Researcher: How can a binder cover exposed aromatic side chains while accommodating the charged arginines around them? That is the problem at this site on a bacterial ABC transporter ATP-binding protein.

The target is: MSDAFVRLDGVTKRFRERTIVDAVSFDIGEGEIVALLGASGCGKTTLLRLIAGLETPDAGEIWIAGERVAADGCDSVPPRARGLGFVFQDLALWSHLTVAGNLRFVLRCAKLSKPEQRERIDEALRITRIERFAESYPDHLSGGEQQRVAIARALVGRPRLLLLDEPMSSLDTELKGELLAELATLQQQLGVTSLYITHDHAEARALAHRVILMRAGRVERVEMVDRTLPVKQKGSSSSK

The starting 66-residue minibinder is: ARIIIKRKNGREIIRYEVGGQSLELDLDDPPEEKKKQADTFQDFLQIYGPDEEILDAFEEFVEELR

The two are predicted to dock like this:
Amino acid sequence: MSDAFVRLDGVTKRFRERTIVDAVSFDIGEGEIVALLGASGCGKTTLLRLIAGLETPDAGEIWIAGERVAADGCDSVPPRARGLGFVFQDLALWSHLTVAGNLRFVLRCAKLSKPEQRERIDEALRITRIERFAESYPDHLSGGEQQRVAIARALVGRPRLLLLDEPMSSLDTELKGELLAELATLQQQLGVTSLYITHDHAEARALAHRVILMRAGRVERVEMVDRTLPVKQKGSSSSK
Amino acid sequence: ARIIIKRKNGREIIRYEVGGQSLELDLDDPPEEKKKQADTFQDFLQIYGPDEEILDAFEEFVEELR
């Protein structure tokens, strides 16, 4: 309880007469990678949007980093103040901006000098291995390269919580496998708390420490991934 | 904020500009696809957007797509 970084407590969301998220409770530990797994329409995207503050819960509470960000029809912390990095299913790359420009957009309101912004951008591009495309426009990139830009953009602000909404859904099997392995390594190296939305069992098991299976707006079960994926401690760096 | 309609390879493209940002939608795309795309960029602006004026202008644009 005291080590939960994200906590949902009885979270419910209705649209008209239909309950889409139905009394959902779970937590995410600091540095933990959790996957929400379920079929299309099971409520997983709505739940992700509730955590992000893009939807407001009708009942229940949402806590991030010890702060209650939403409760019973009221948001007390807006999305931009929740410390988020967000990878959209549709990527949402600004086609009129270069790769570097897309990342710089995220830093516009940060209290950073120009050299600090440049350092952040260079770092994010380097760790996602797309620095050679910094001055390219998204339309000139492959789908996999666009994916890396979206991940870099989500990371450039040094978020406390990384939310990924079916980020691999448009990629072919071979490319997906390559990017999954890289994302798993990156998340583990950074130790960023993450919630990954997918309908693909293999993706969930490749990335996550725990898999939360959702059906019809409810948590159906929670599965621990039996493979050794170390949960990185905050501020800890091992020579491993 | 402004809306520009242009032709590109025989298709009509609507370009919405506000605060140095722009979104291009293909007018020949199904209405549901255009709205989904605009909704996603509105969500982006709620998470990453710098100011209220840009967000408000984009919300008006999304509403007009209904």
């Amino acid at each position: 309880m005291s080590d939960a970084f994200v906590r949902l407590d009885g979270v419910t969301k209705r649209f008209r007469e239909r309950t889409i998220v139905d009394a959902v409770s779970f937590d995410i530990g600091e540095g933990e990678i959790v996957a929400l797994l379920g079929a299309s329409g099971c409520g997983k995207t709505t739940l992700l949007r509730l955590i992000a503050g893009l939807e407001t819960p009708d009942a229940g509470e949402i806590w991030i980093a010890g702060e209650r960000v939403a409760a019973d029809g009221c948001d007390s912390v807006p999305p931009r103040a929740r410390g988020l990095g967000f990878v959209f299913q549709d990527l949402a790359l600004w086609s009129h901006l270069t790769v570097a420009g897309n990342l710089r957009f995220v830093l516009r309101c940060a209290k950073l000098s120009k050299p600090e912004q440049r350092e952040r951008i260079d770092e994010a591009l380097r760790i996602t291995r797309i620095e050679r495309f910094a001055e390219s426009y998204p339309d000139h990139l492959s789908g996999g390269e666009q994916q890396r830009v979206a991940i870099a953009r989500a990371l450039v602000g040094r978020p406390r919580l990384l939310l990924l909404d079916e980020p691999m859904s448009s990629l072919d099997t071979e490319l997906k496998g390559e990017l999954l392995a890289e994302l798993a390594t990156l998340q583990q190296q950074l130790g960023v708390t993450s919630l990954y939305i997918t309908h693909d069992h293999a993706e969930a098991r490749a990335l996550a420490h725990r898999v939360i299976l959702m059906r019809a707006g409810r948590v159906e079960r929670v599965e621990m991934v039996d493979r050794t994926l170390p949960v990185k401690q905050k501020g800890s760096s091992s020579s491993k | 904020a402004r809306i520009i309609i242009k032709r590109k390879n025989g298709r009509e493209i609507i370009r919405y500009e506000v605060g140095g940002q722009s979104l291009e939608l293909d007018l020949d795309d199904p209405p549901e696809e255009k709205k989904k795309q605009a909704d996603t960029f509105q969500d982006f602006l709620q998470i990453y957007g710098p100011d209220e004026e840009i967000l408000d202008a984009f919300e008006e644009f999304v509403e007009e797509l209904r």

Modeller: All structures and outcomes here are model predictions, so experiments might show something different.

Researcher: The binder mutant with Q37R and Q46R binds about as well as the start. True or false?

Modeller: False; it is predicted to bind better and becomes the baseline, the design we build on. Both positions lie in helix 1. Position 37 has no steady contact before or after. Binder R46 keeps the packing against target L54 and the backbone hydrogen bond with R80, but loses P79. These contacts don't explain the gain.

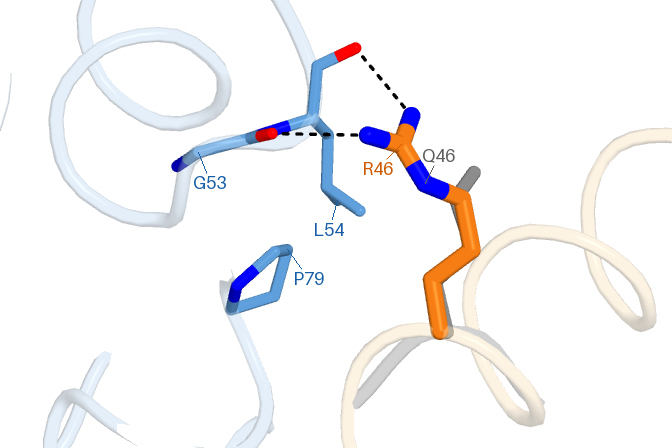
Q46R near target G53, L54 and P79, with the old side chain gray, the new one orange and target residues blue. Here and below, any dashes link polar atoms that lie close in one sampled model; a bond that most other predictions lack is treated as absent in the text.

Researcher: Does R46W tighten or loosen the modelled complex?

Modeller: It loosens it. Tryptophan reaches target P79 but loses the backbone bond with R80, which may matter more. Binder L23 also leaves target W94, H96 and F105.

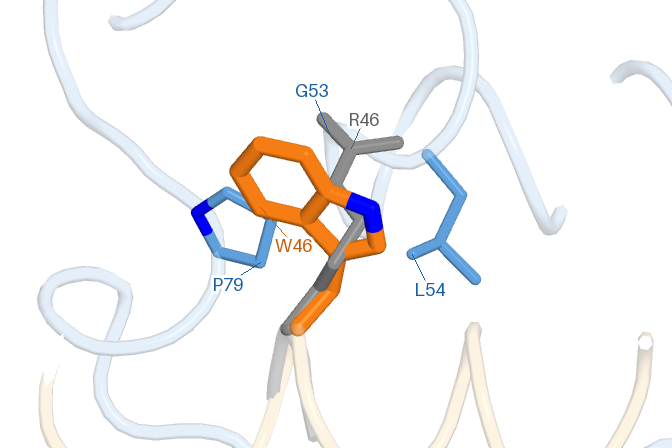
R46W beside target G53, L54 and P79.

Researcher: Is Q21K, in strand 3, a gain or a loss?

Modeller: A predicted loss. Glutamine grazes target R104, F105 and R108, whereas lysine finds no steady partner, perhaps because the arginines repel it.

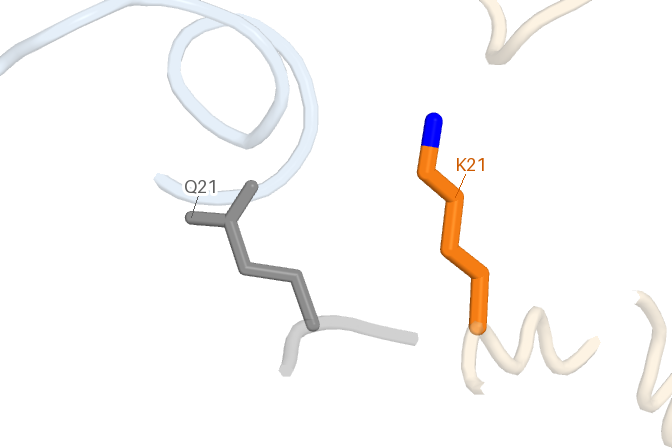
Q21K, with the old binder overlaid on the new pose and no target residue close enough to draw.

Researcher: Would V18I with G49R bind less well than the baseline?

Modeller: Yes, less well in the model. Strand 2's position 18 loses its packing against target F105 and R108. The new loop arginine reaches F105 but puts positive charge near R108. Either mutation could be responsible.

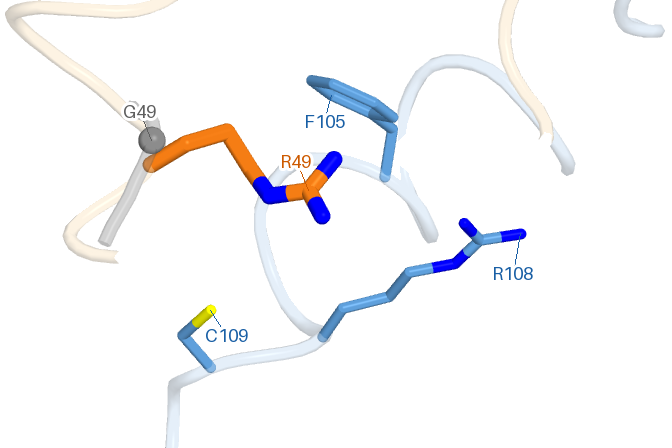
G49R beside target F105, R108 and C109.

Researcher: Assess whether Q21L damages binding.

Modeller: It doesn't; predicted binding improves, and Q21L joins the baseline. Leucine settles against target W94, H96 and F105, taking over from binder L23, while binder G20 gains a backbone hydrogen bond to H96. A nonpolar side chain plausibly suits these rings better than glutamine.

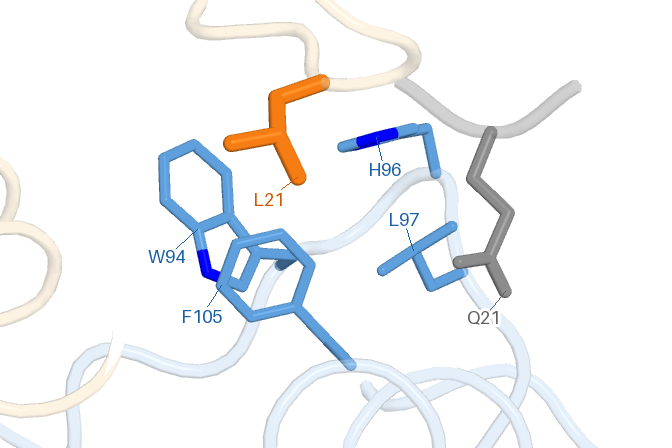
Q21L overlaid on the new pose, with target W94, H96, L97 and F105.

Researcher: The loop mutant with G49Y and P50Y binds about as well as the baseline. True or false?

Modeller: True, as computed, so neither is kept. Binder Y49 lies against target F105 and R108, and Y50 retains the C109 contact and hydrogen-bonds to R80's backbone. However, binder F41 loses target A92 and L93, possibly offsetting those additions.

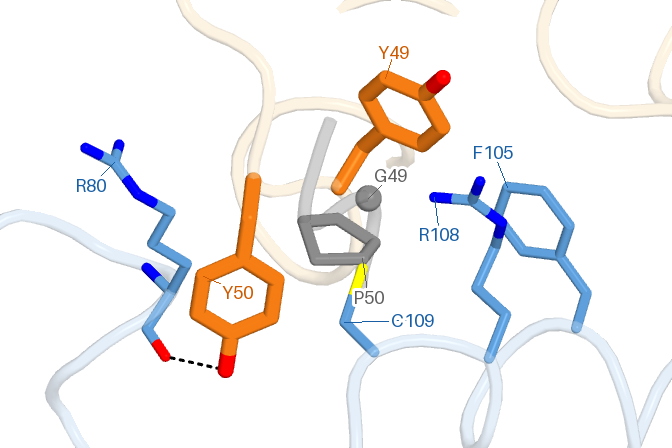
G49Y and P50Y with target R80, F105, R108 and C109.

Researcher: Does P50A tighten or loosen the complex?

Modeller: Neither; modelled binding is about unchanged, and proline stays. Alanine gives up target C109 and only brushes R80, suggesting that proline's packing contributes little.

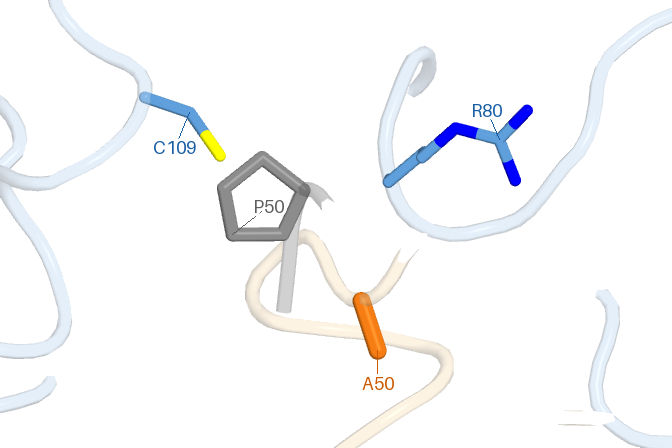
P50A near target R80 and C109.

Researcher: Are D43H and Y48S together a gain or a loss?

Modeller: A predicted wash, so the baseline stands. In helix 1, histidine replaces a salt bridge to target R49 with packing against R49 and F88. Serine loses tyrosine's hydrogen bond to the target F86 backbone and most of its packing. The effects could cancel, or both be small.

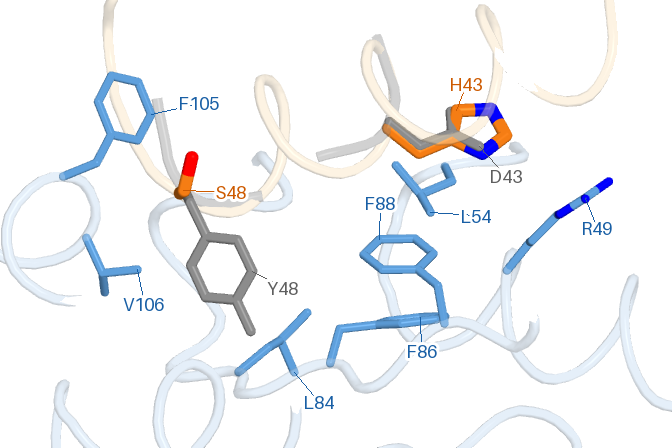
D43H and Y48S with target R49, L54, F86, F88 and V106.

Researcher: Would L45F with G49Q bind less well?

Modeller: Yes, that is the prediction. Glutamine adds a hydrogen bond to target R108, but helix 1's position 45 loses F105, keeping only W94. The rigid ring may fit less well than leucine, though neither mutation is isolated.

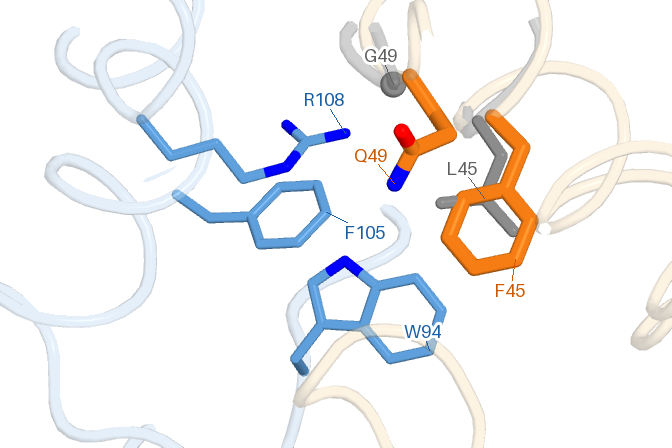
L45F and G49Q with target W94, F105 and R108.

Researcher: Assess whether L21E damages binding.

Modeller: It does; predicted binding suffers. Glutamate leaves target W94, H96 and F105 for R104 and R108, and binder G20 loses its bond to H96. Nearby opposite charges apparently cannot make up for leucine's nonpolar packing.

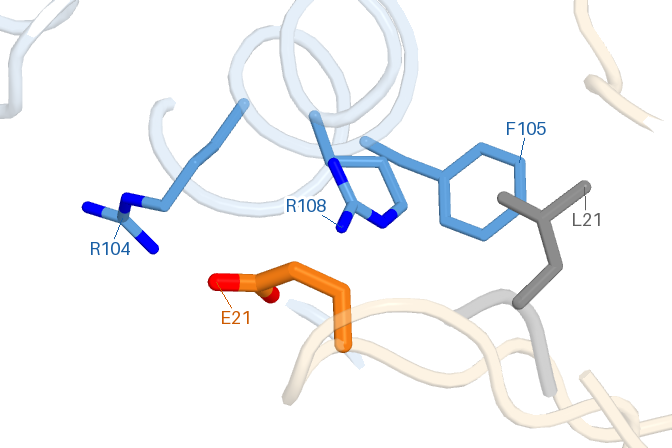
L21E overlaid on the new pose, with target R104, F105 and R108.

Researcher: L21F with E52D roughly matches the baseline. True or false?

Modeller: True in the model, and neither is kept. Phenylalanine retains target F105 while exchanging W94 and H96 for R108 and C109, seemingly an even trade. In helix 2, aspartate preserves the salt bridge to target R80.

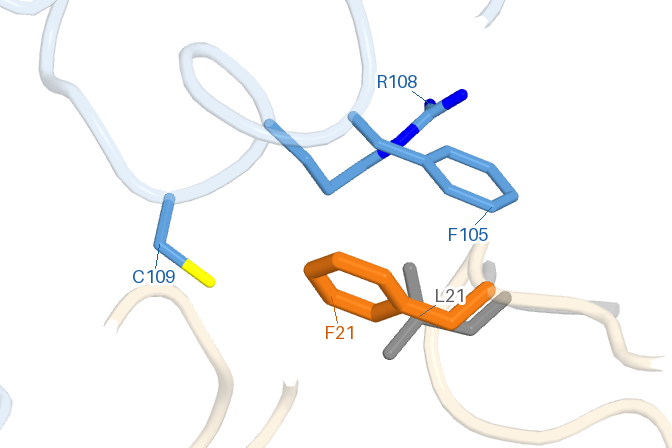
L21F overlaid on the new pose, with target F105, R108 and C109.

Researcher: Does E52K tighten or loosen the complex?

Modeller: Neither; computed binding holds, and glutamate stays. Reversing the charge removes the salt bridge to target R80, so that pairing appears dispensable, as salt bridges exposed to water often are.

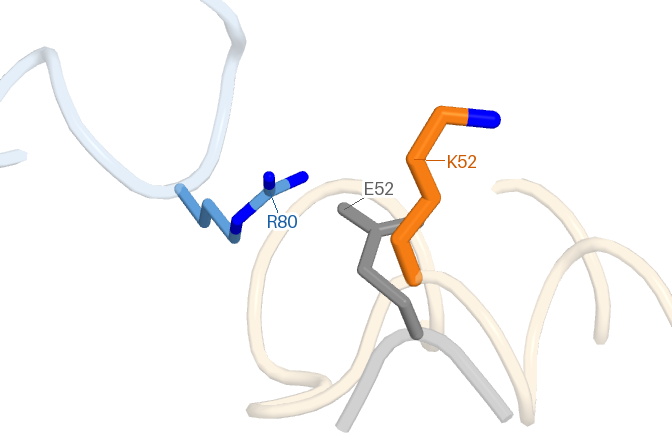
E52K near target R80.

Researcher: Is L21W a gain or a loss?

Modeller: A predicted gain, and it enters the baseline. Tryptophan gives up target W94 and H96 and lies against F105 and R108; its broad ring plausibly suits both an aromatic neighbour and arginine's flat charged group. Binder G20's backbone bond moves to target R108, and binder S22 gains a hydrogen bond to H96.

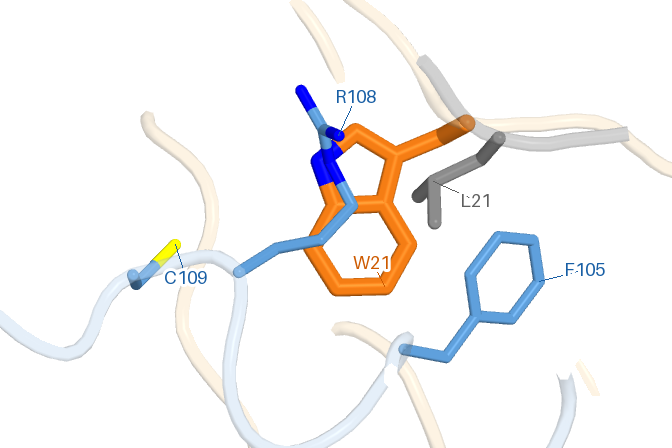
L21W overlaid on the new pose, with target F105, R108 and C109.

Researcher: Would K36M with P50S bind less well?

Modeller: Yes, weaker binding is expected. Helix 1's position 36 loses a glancing contact with target D90, while serine, like proline, only skims the target. Such faint contacts don't explain the decline.

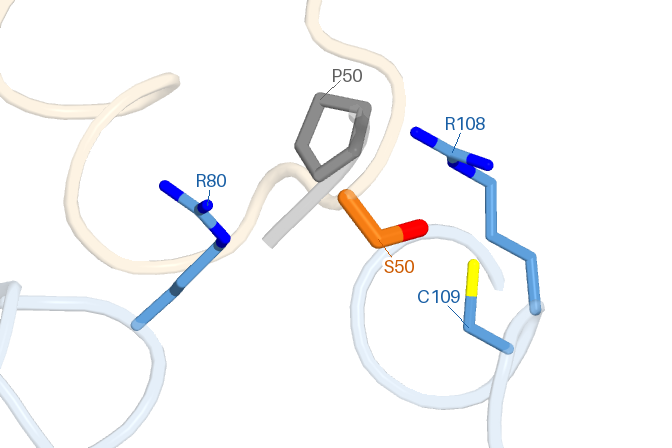
P50S near target R80, R108 and C109.

Researcher: Assess whether G19L with F44M damages binding.

Modeller: It does; modelled binding suffers. Loop position 19 loses its backbone hydrogen bond to target R108. In helix 1, methionine keeps target F88, W94, F105 and R153 but misses V106. Losing either glycine's flexibility or phenylalanine's ring could be the cause.

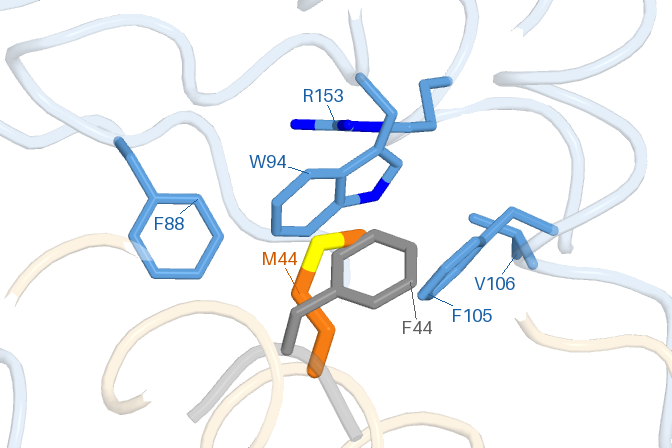
F44M among target F88, W94, F105, V106 and R153.

Researcher: Y48V with P50A binds about as well as the baseline. True or false?

Modeller: False; it is predicted to bind better, and both carry forward. Valine keeps target V106 without tyrosine's bond to the F86 backbone. Position 50 still grazes target C109, which binder W21 now packs against. P50A alone is neutral on an earlier baseline, hinting that the compact valine helps, but it isn't isolated here.

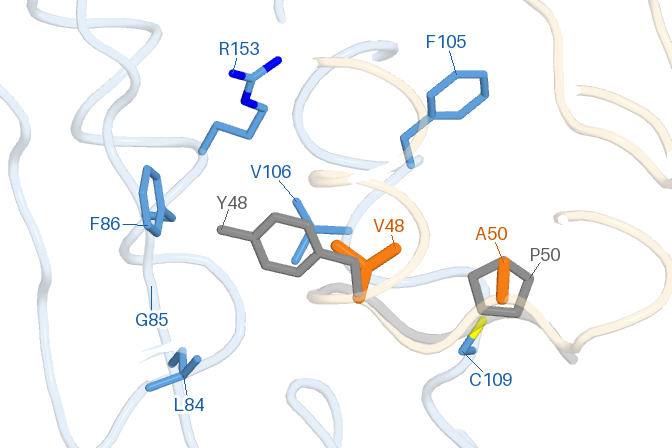
Y48V and P50A with target F86, F105, V106 and C109.

Researcher: Do G19M and S22I together tighten or loosen the modelled complex?

Modeller: They loosen it greatly. The backbone bonds to target R108 and H96 survive, but strand 3's position 22 trades its side-chain hydrogen bond to H96 for packing. Binder R15 also loses target H96, and binder F44 loses V106.

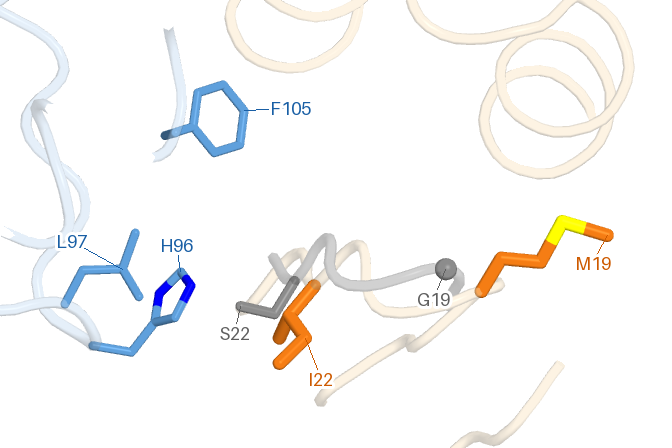
G19M and S22I with target H96, L97 and F105.

Researcher: Is S22I alone a gain or a loss?

Modeller: A predicted loss, though smaller. The side-chain bond and binder R15's contact with target H96 again disappear, suggesting that serine's small hydroxyl group suits this spot. G19M probably adds to the double mutant's penalty.

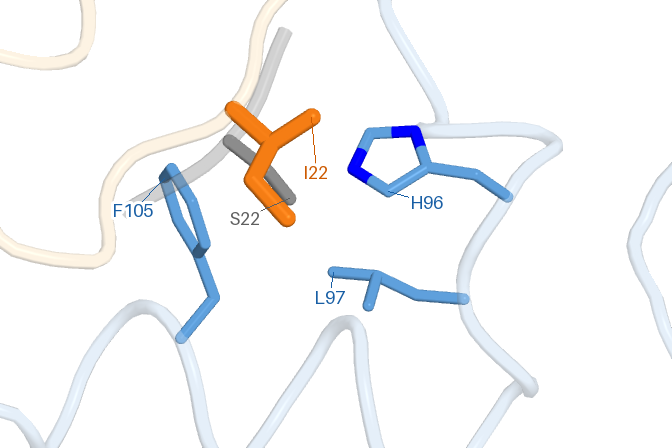
S22I beside target H96, L97 and F105.

Researcher: Which design is best overall?

Modeller: The one carrying Q21W, Q37R, Q46R, Y48V and P50A. It is predicted to bind far better than the start, with a confidently modelled interface.

Its sequence is: ARIIIKRKNGREIIRYEVGGWSLELDLDDPPEEKKKRADTFQDFLRIVGADEEILDAFEEFVEELR

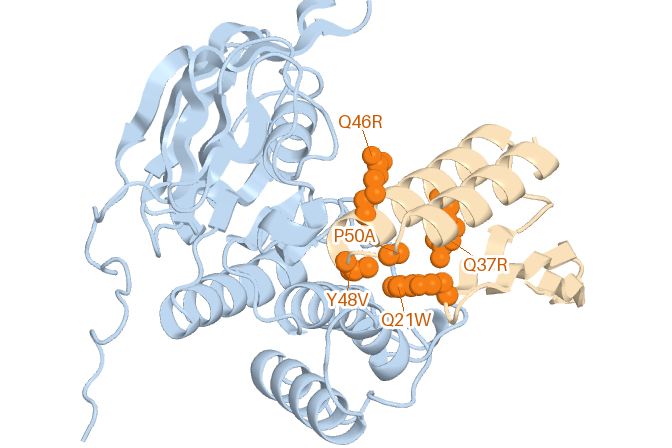
The final complex, with the target pale blue, the binder pale orange and side chains that differ from the start as orange spheres.

Researcher: What does this target want from a binder?

Modeller: The predictions favor a nonpolar face on helix 1. Binder F44 sits among target F88, W94, F105, V106 and R153, flanked by F41 on W94, I47 on L54 and F86, and V48 on V106. Polar contacts border it: binder D43 pairs with target R49, binder R46 bonds backbone to backbone with R80, and binder R37 now hydrogen-bonds to L93's backbone.

On the binder's strand and adjoining loop, they favor a hydrophobic residue at 21, preferably tryptophan, serine at 22 to bond with target H96, and probably glycine at 19 beside target R108. They argue against charge at binder position 21, isoleucine at 22 and tryptophan at 46. Enlarging binder G49 brings no predicted gain in any combination tried, so extra contacts alone are a poor guide.